The target is a DUF2237 domain-containing protein from Tremellomycetes.

Target sequence: MNLRSILSIPLSLSALLSSHIQSIAPRFSRAATTMTLDSAKMNVLHAPLQPHTKEGDSTHPTGFMRDGYCWGNAGSDTGKHFIGGVVTQEFLQFSKEKGNDLMTRRGGFPGLKDGCRWCLCVERWKEALTASERLGDKVVPRVDLSATALDALKSVKLDDLKKYEYKP

Starting antibody Fv, with VH and VL each numbered sequentially: VH: EVQLVQSGAEVKKPGSSVKVSCKASGYIFKNFDMHWVRQAPGQGLEWIGEINPKDGETKYNQKFKDRATLTVDKSTSTAYMELSSLRSEDTAVYYCARLPPPDPDNLGGVWGQGTLVTVSS VL: DIQMTQSPSSVSASVGDRVTITCKASQSINNYLAWYQQKPGKSPKLLIYKGSLGRSGVPSRFSDSGSGTDFTLTISSLQPEDFATYFCQQLHDDPYTFGGGTKVEIK

The two are predicted to dock like this:
């Protein structure tokens, strides 16, 4: 009689291992095939780049790609629209005089007013920063650091951005 | 990368219609207007019209207003241009294009490869 | 409609020459002008929009000037790859009209 066949049964152990493997595997991310901002783009604070177009603002999303993010591929975004700006009336008027008219409504572009969020070219922000020595601090757009792409630091200094940090 | 890929060449008889497709990739389709432009052989460029994919709103060059129809399918990121009552003078290469947006400093201009439409009897 | 008058319609030039192409708008378009290069059998490619914010890879020998109604594209030293047809386009108001084109030919 074989009742003494000890089946110290490791069955439950095998089943548990199978179920754990099954729950780990399913999300091979296809994010490697797209421009996912979560994994590829950082802000100037070395955190994931945040959107500059707020949820619910569907009138005219900002960004070079109009996706609400202040970034663009170096090969196509030659203006480097990396600055998460909050524009002032003084900036809008100054920048218009420099050939960057963000105030006038055109086609589907509604025109910006004091306090609007816009992804600004790094050179347009620098232009205003330089002019602030003559025109005062109000000409410089405020900066949402969380929405400002890390690559902006190739052109501007972090301390200058922090000086004009947007404080809601 | 932003790309606009158009349907293949077509040969049509006078009085018929043609519908050219333009599939967009590499950007948020609904957030940029799509334009249609044509170029007769050896000639300059002629703007046909534009469509806003967000709401389907269109504007047409008056020359084409009664014969051209622009539509979009947001689910496939595809724009369409239909031209009816074709004449031999409509023989041209037809382009879809994302022209530079109306705000300054955005150089998002991209053109499809073109679709030759030949109208002959 | 805003008419765009482009001149000359063609120019024969040698490698190394300076080439100047003009566009005149029938009314002010501020500085909302695009310049395109088109090679035979190809779609137009954007060179310059609104005072030199060009696409990546546009050589520095291409420049533009002007505002309001009178605009100029300059190729400072013509290269073999620059033999093409050039178009201006106003982007101020629809219909977004084009100039008639300028064919730049060898010799």

All structures and outcomes here are computed predictions, plausible but not checked by experiment.

What happens with VH Ile28 to Thr and VL Asn30 to Leu? Ile28 rests against target Asp67, while Asn30 only grazes target Arg106.

Prediction: The pair is computed to be unfavorable, and the starting design remains the running best. Thr28 holds no steady contact, and Leu30 just reaches target Lys96. The binder shifts, gaining VL contacts with target Gly99 and Asp101 but drawing VH Pro104 away from target Asp101 and Leu102. The lost packing may outweigh the gains.

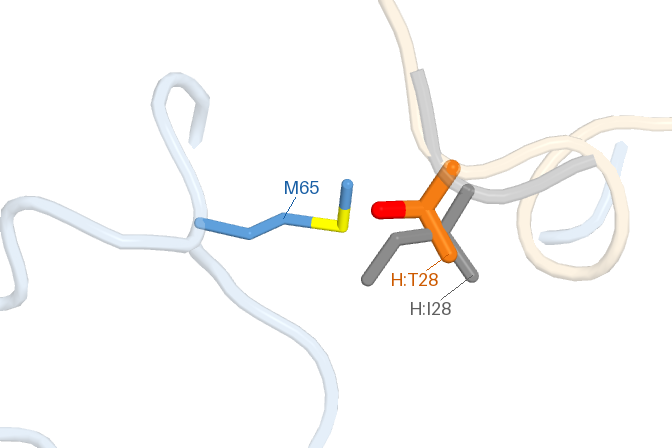
VH Ile28 to Thr near target Met65, with the old binder overlaid on the new pose; close-ups show old side chains in gray, new ones in orange and target residues in blue. Here and below, any dashes link polar atoms that lie close in one sampled model; the text counts only contacts that most of the models share.

What if VH Ile28 to Thr is paired with VL Asn30 to Asp? The same contacts, with target Asp67 and Arg106, are in play.

Prediction: This variant is predicted to be severely damaging, and the binder cannot be placed with confidence. Only VL position 30 differs from the previous variant, so Asp appears to suit it less than Leu does, for reasons the contacts do not reveal.

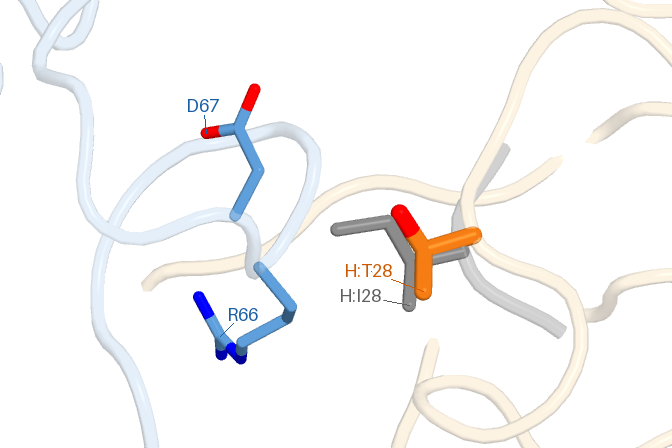
VH Ile28 to Thr beside target Arg66 and Asp67.

How does the design respond to VH Asp33 to Tyr and VH Pro104 to Ile? Asp33 has no steady partner, and Pro104 lies against target Asn100, Asp101 and Leu102.

Prediction: Together they are predicted to be advantageous, and this variant becomes the running best. In a shifted pose, Tyr33 covers target Gly107 and Gly108, while Ile104 meets target Phe64 and His81. VH Pro101 now touches target Arg66, and VH Asp103 and Asn106 gain hydrogen bonds to target His81 and Thr78, though VH Asp105 leaves target Cys121. An aromatic ring plausibly suits the exposed backbone of glycines, and a branched hydrocarbon suits two rings, but neither substitution can take sole credit.

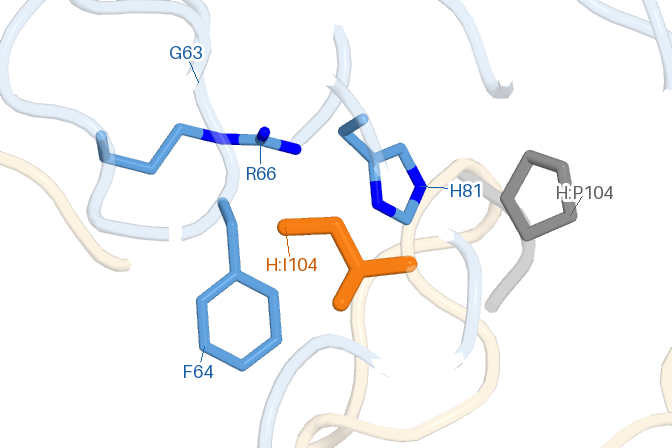
VH Pro104 to Ile among target Gly63, Phe64, Arg66 and His81, with the old binder overlaid on the new pose.

What follows from VH Pro101 to Ile and VH Leu107 to Gly? Pro101 leans on target Arg66, whereas Leu107 has no lasting contact.

Prediction: The result is computed to be strongly unfavorable. The pose moves, with Ile101 skimming target Arg106 and Gly107, and VH Gly107 skimming target Phe64. VH Ile104 replaces Pro102 against target Phe109, and VH Asp103 loses its salt bridge to target Arg66 and its hydrogen bond to target Trp118. Proline restricts the backbone, so it may hold this loop, CDR-H3, in the shape those bonds need.

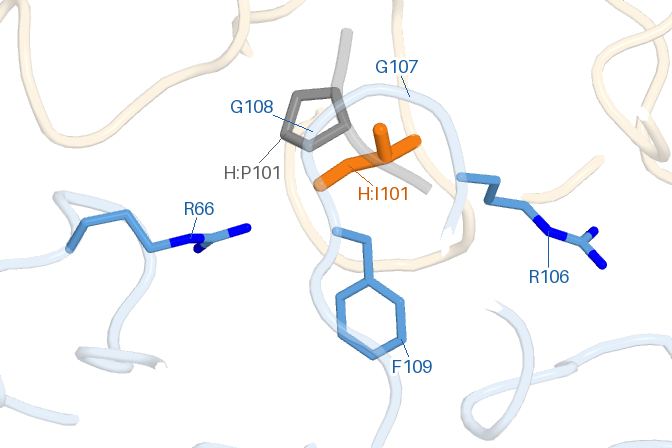
VH Pro101 to Ile with target Arg66 and Arg106 through Phe109.

What comes of combining VH Ile28 to Thr, Pro101 to Phe and Ile104 to Asp? On the target, Ile28 contacts Asp67, Pro101 contacts Arg66, and Ile104 contacts Phe64 and His81.

Prediction: The combination is predicted to be highly damaging and yields no reliable pose. A charge facing target Phe64 could be costly, as could a bulky ring in place of proline, but their effects cannot be separated.

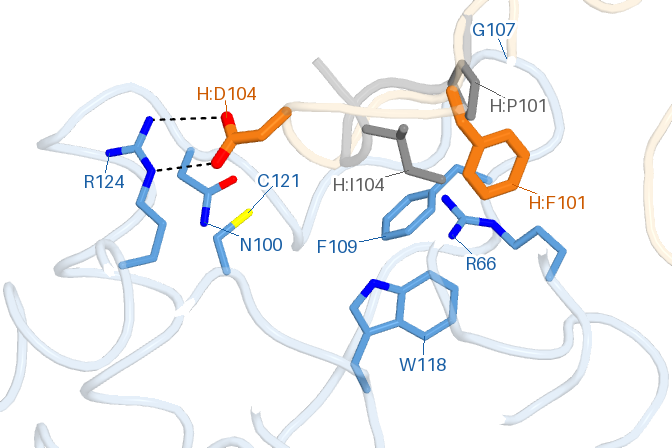
VH Ile104 to Asp and Pro101 to Phe, with target residues including Arg66, Phe109, Trp118 and Arg124.

How do VH Asn31 to Glu, Lys54 to His and Leu107 to Val fare? Asn31 touches target Pro61 and hydrogen-bonds to the backbone of target Arg66. Lys54 brushes target Ser58, Thr59 and Pro61, and Leu107 has no steady partner.

Prediction: They are computed to be unfavorable. Glu31 sits against target Pro61 and Arg66 without the hydrogen bond, His54 grazes target Thr59, and Val107 meets target Phe64 and Asp77. VH Pro101 leaves target Arg66, and VL Lys50 approaches the similarly charged target Arg124. The missing bond and the repulsion may cost more than the new packing returns.

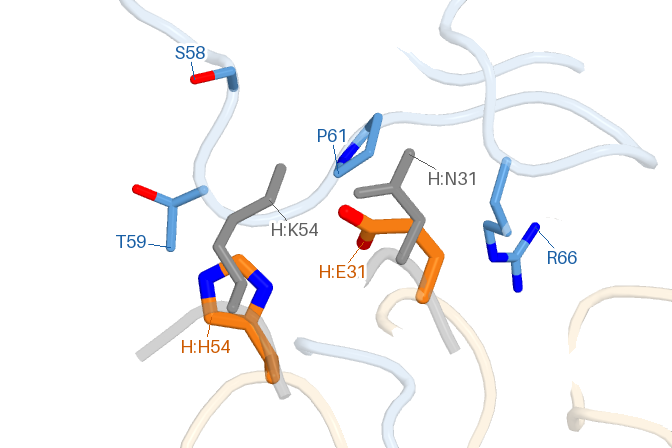
VH Asn31 to Glu and Lys54 to His near target Ser58, Thr59, Pro61 and Arg66.

What about VH Tyr33 to Lys, VH Leu107 to Phe and VL Tyr32 to Gly? Tyr33 covers target Gly107 and Gly108, and Leu107 makes no stable contact. Tyr32 lies against target Asp101 and Arg106, hydrogen-bonding to the former's backbone.

Prediction: This set is predicted to be damaging. Phe107 reaches target Phe64, but Lys33 hardly meets the glycines and Gly32 is out of contact. VH Ile28 also leaves target Asp67, and VH Asp103 loses its bond to target His81. One added ring probably cannot make up for two lost tyrosines.

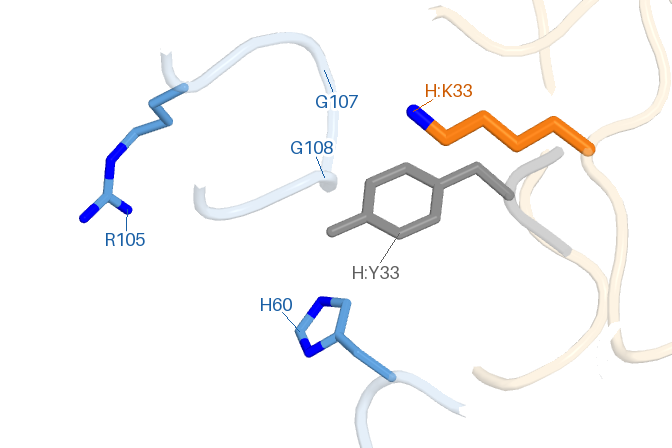
VH Tyr33 to Lys with target His60, Arg105, Gly107 and Gly108.

What is the effect of VH Lys54 to Trp with VL His92 to Arg? Lys54 lightly touches target Ser58, Thr59 and Pro61, as His92 does target Arg106.

Prediction: The effect is computed to be very unfavorable. Trp54 settles against target Glu55 and Thr59, Arg92 brushes target Thr104 and Arg106, and VL Ser56 gains contact with target Thr78. Bringing two arginines together might carry a penalty, but the contacts do not explain so large a decline.

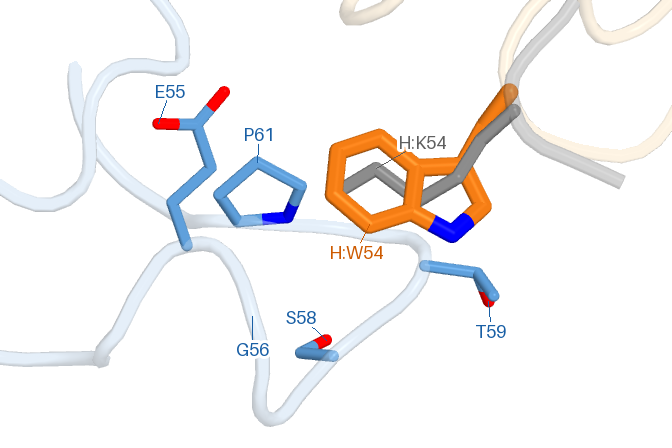
VH Lys54 to Trp near target Glu55, Gly56, Ser58, Thr59 and Pro61.

Where do VH Phe32 to Ala and VH Asn106 to Pro lead? Phe32 presses against target Met65 and Arg66, and Asn106 touches and hydrogen-bonds to target Thr78.

Prediction: They are predicted to be severely damaging, with no trustworthy placement of the binder. Alanine removes a broad packing surface, while proline gives up a hydrogen-bonding amide and constrains the loop. Either could be responsible.

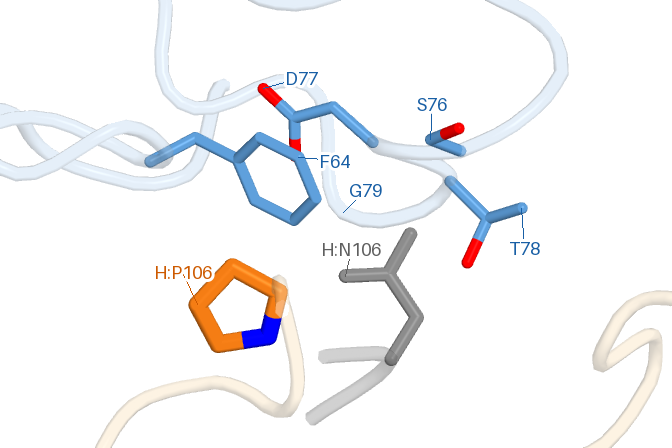
VH Asn106 to Pro, overlaid on the earlier design's pose, with target Phe64 and Ser76 through Gly79.

What results from VH Tyr33 to Asp, VH Pro101 to Phe and VL Asn31 to Gly? Tyr33 rests on target Gly107 and Gly108, Pro101 meets target Arg66, and Asn31 hydrogen-bonds to the backbone of target Gly99.

Prediction: The variant is computed to be strongly unfavorable, and its pose is too uncertain to interpret. Three contacting loops change at once, so the cost may be spread among them.

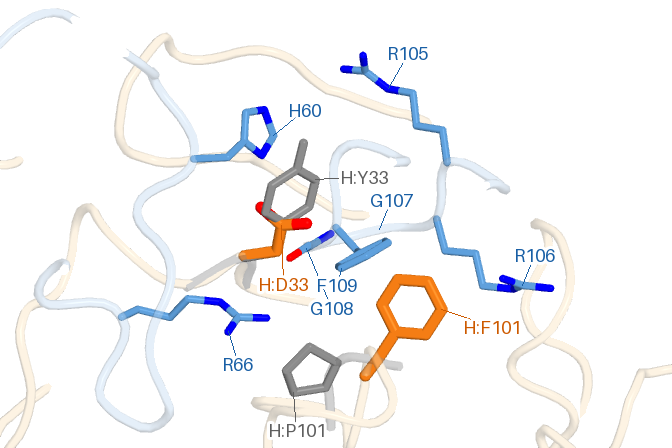
VH Tyr33 to Asp and Pro101 to Phe, overlaid on the earlier design's pose, with target His60, Arg66 and Arg105 through Phe109.

How do VH Ile28 to Asn, VH Ile104 to Ser and VL Tyr32 to Met compare with the running best? Ile28 touches target Asp67, Ile104 touches target Phe64 and His81, and Tyr32 engages target Asp101 and Arg106.

Prediction: The three are predicted to be damaging as a group. Asn28 loses contact, Ser104 scarcely reaches the two rings, and Met32 keeps only target Arg106. VL Gly54 gains a backbone hydrogen bond to target Thr78, while VH Pro101 and Asn106 lose packing. The replacements seem to cover their patches less fully, and methionine lacks tyrosine's hydroxyl.

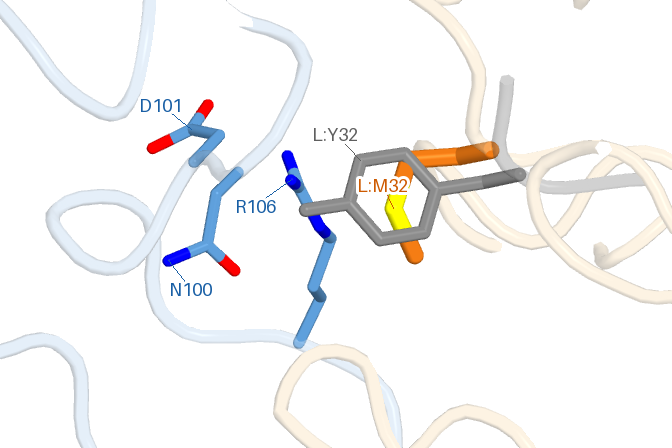
VL Tyr32 to Met beside target Asn100, Asp101 and Arg106.

What do VH Gly109 to Thr and VL Asn30 to Ser do? Gly109 has no regular contact, and Asn30 grazes target Asp101 in the running best.

Prediction: The pair is predicted to be tolerated, with about the same result as the running best, and is not adopted. Neither new residue holds on to the target, which probably explains the indifference. VH Asn106 stops packing against target Thr78 at no evident cost.

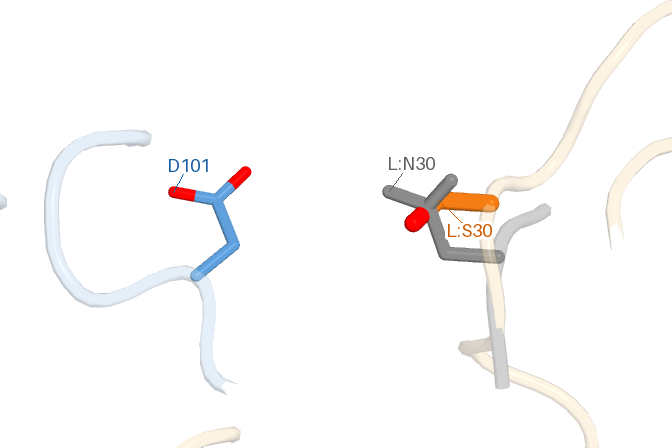
VL Asn30 to Ser near target Asp101.

What happens with VH Ile28 to Val, VH Asp103 to Ala and VL Asn31 to His? Ile28 meets target Asp67, and Asn31 bonds to the backbone of target Gly99. Asp103 forms a salt bridge with target Arg66, hydrogen-bonds to target His81 and Trp118, and nestles against target Phe109 and Trp118.

Prediction: This is computed to be highly unfavorable, and no dependable pose emerges. Losing the carboxylate of Asp103 is the likeliest cause, given its many partners, although the other substitutions may contribute.

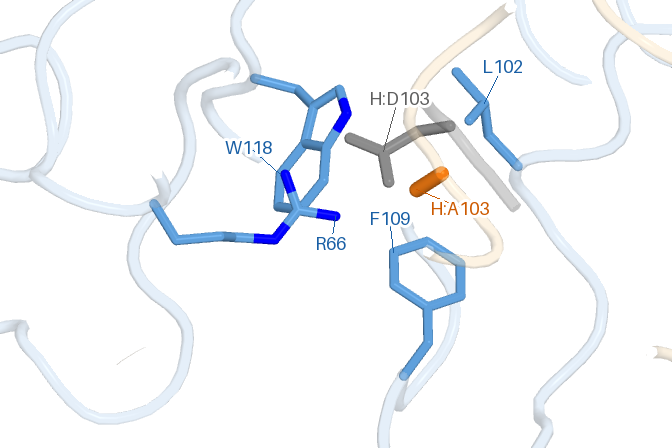
VH Asp103 to Ala among target Arg66, Leu102, Phe109 and Trp118.

How does the design take VH Glu50 to Ser, VH Pro101 to Trp and VL Tyr32 to Glu? Glu50 skims target Gly107, Pro101 leans on target Arg66, and Tyr32 contacts target Asp101 and Arg106.

Prediction: These substitutions are predicted to be very damaging, leaving the binder's position unresolved. Tryptophan may distort CDR-H3, in keeping with the other large replacements for Pro101, and Glu32 could be repelled by target Asp101.

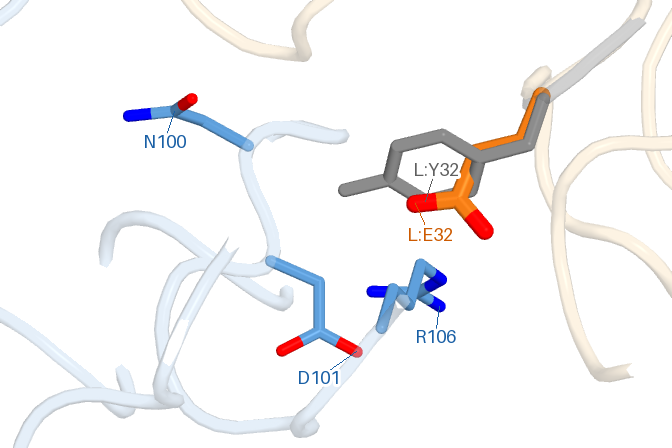
VL Tyr32 to Glu, overlaid on the earlier design's pose, with target Asn100, Asp101 and Arg106.

What follows from VH Phe32 to Asp, Tyr33 to Thr and Glu57 to Tyr? Phe32 lies against target Met65 and Arg66, Tyr33 covers target Gly107 and Gly108, and Glu57 has no steady partner.

Prediction: The outcome is computed to be strongly unfavorable. None of the new residues keeps a stable contact. VH Pro101 also leaves target Arg66, and VL Asn31 loses its bond to target Gly99. Short polar side chains apparently cannot span the gaps that the two rings fill.

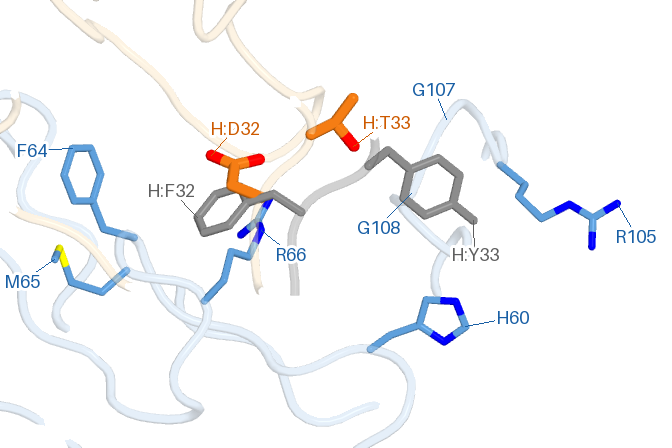
VH Tyr33 to Thr and Phe32 to Asp, with target residues including Met65, Arg66, Gly107 and Gly108.

What comes of VH Leu107 to Gly together with VH Gly109 to Thr and VL Asn30 to Ser? Neither VH residue has a lasting contact, and Asn30 brushes target Asp101.

Prediction: This variant is predicted to be advantageous and becomes the running best. VH Gly107 lightly touches target Phe64, Ser76 and Thr78, while Thr109 and Ser30 have no steady partners. Those two substitutions are neutral as a pair, which points to Gly107 as the source of the gain in this setting, and to Ile101 as the likely problem in the earlier Gly107 variant. Glycine may let the loop settle more easily than Leu, Val or Phe does. The contacts alone do not explain the gain, since VH Pro101 leaves target Arg66 and VH Asp103 and Asn106 lose hydrogen bonds to target His81 and Thr78.

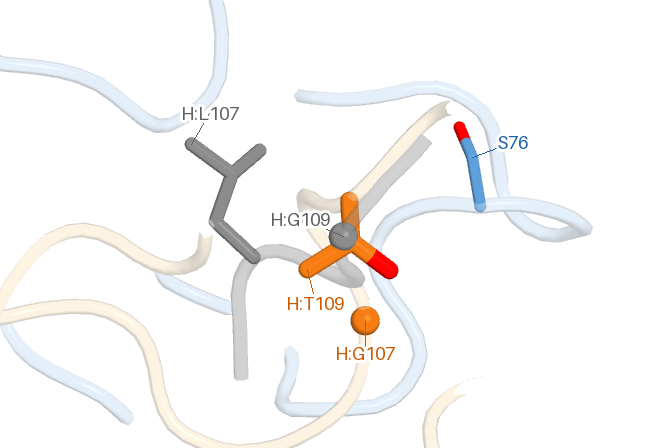
VH Leu107 to Gly and Gly109 to Thr near target Ser76, with the old binder overlaid on the new pose.

The best design overall carries VH Asp33 to Tyr, Pro104 to Ile, Leu107 to Gly and Gly109 to Thr, plus VL Asn30 to Ser. It is computed to be far more favorable than the start, and its interface is modelled with moderate confidence.

Final sequence: VH: EVQLVQSGAEVKKPGSSVKVSCKASGYIFKNFYMHWVRQAPGQGLEWIGEINPKDGETKYNQKFKDRATLTVDKSTSTAYMELSSLRSEDTAVYYCARLPPPDIDNGGTVWGQGTLVTVSS VL: DIQMTQSPSSVSASVGDRVTITCKASQSISNYLAWYQQKPGKSPKLLIYKGSLGRSGVPSRFSDSGSGTDFTLTISSLQPEDFATYFCQQLHDDPYTFGGGTKVEIK

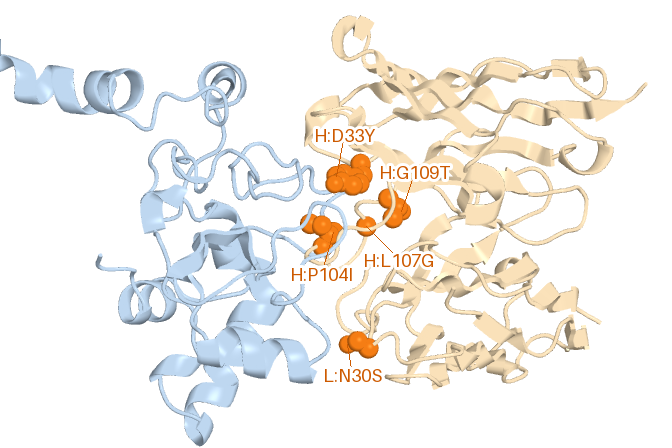
The whole final complex, with the target in pale blue, the binder in pale orange and side chains that differ from the start as orange spheres.

Against this target, the predictions favor a CDR-H3 that combines acidic and hydrophobic side chains. VH Asp103 pairs with target Arg66 and bonds to Trp118, and VH Asp105 pairs with target Arg124. VH Pro102 packs against target Arg106 and Phe109, and VH Ile104 against target Phe64 and His81. Proline at VH 101 and glycine at VH 107 appear to support the loop's shape.

Around that loop, they favor aromatic rings: VH Phe32 on target Met65 and Arg66, VH Tyr33 on target Gly107 and Gly108, and VL Tyr32 on target Asp101 and Arg106. VH Ile28 adds packing, and Asn31 in both VH and VL hydrogen-bonds to the target's backbone.

They disfavor bulk at VH 101, loss of the acid at VH 103, small polar residues at VH 28 or 104, and removal of those rings. Because the substitutions come in groups, these preferences are inferences, best supported where several variants agree.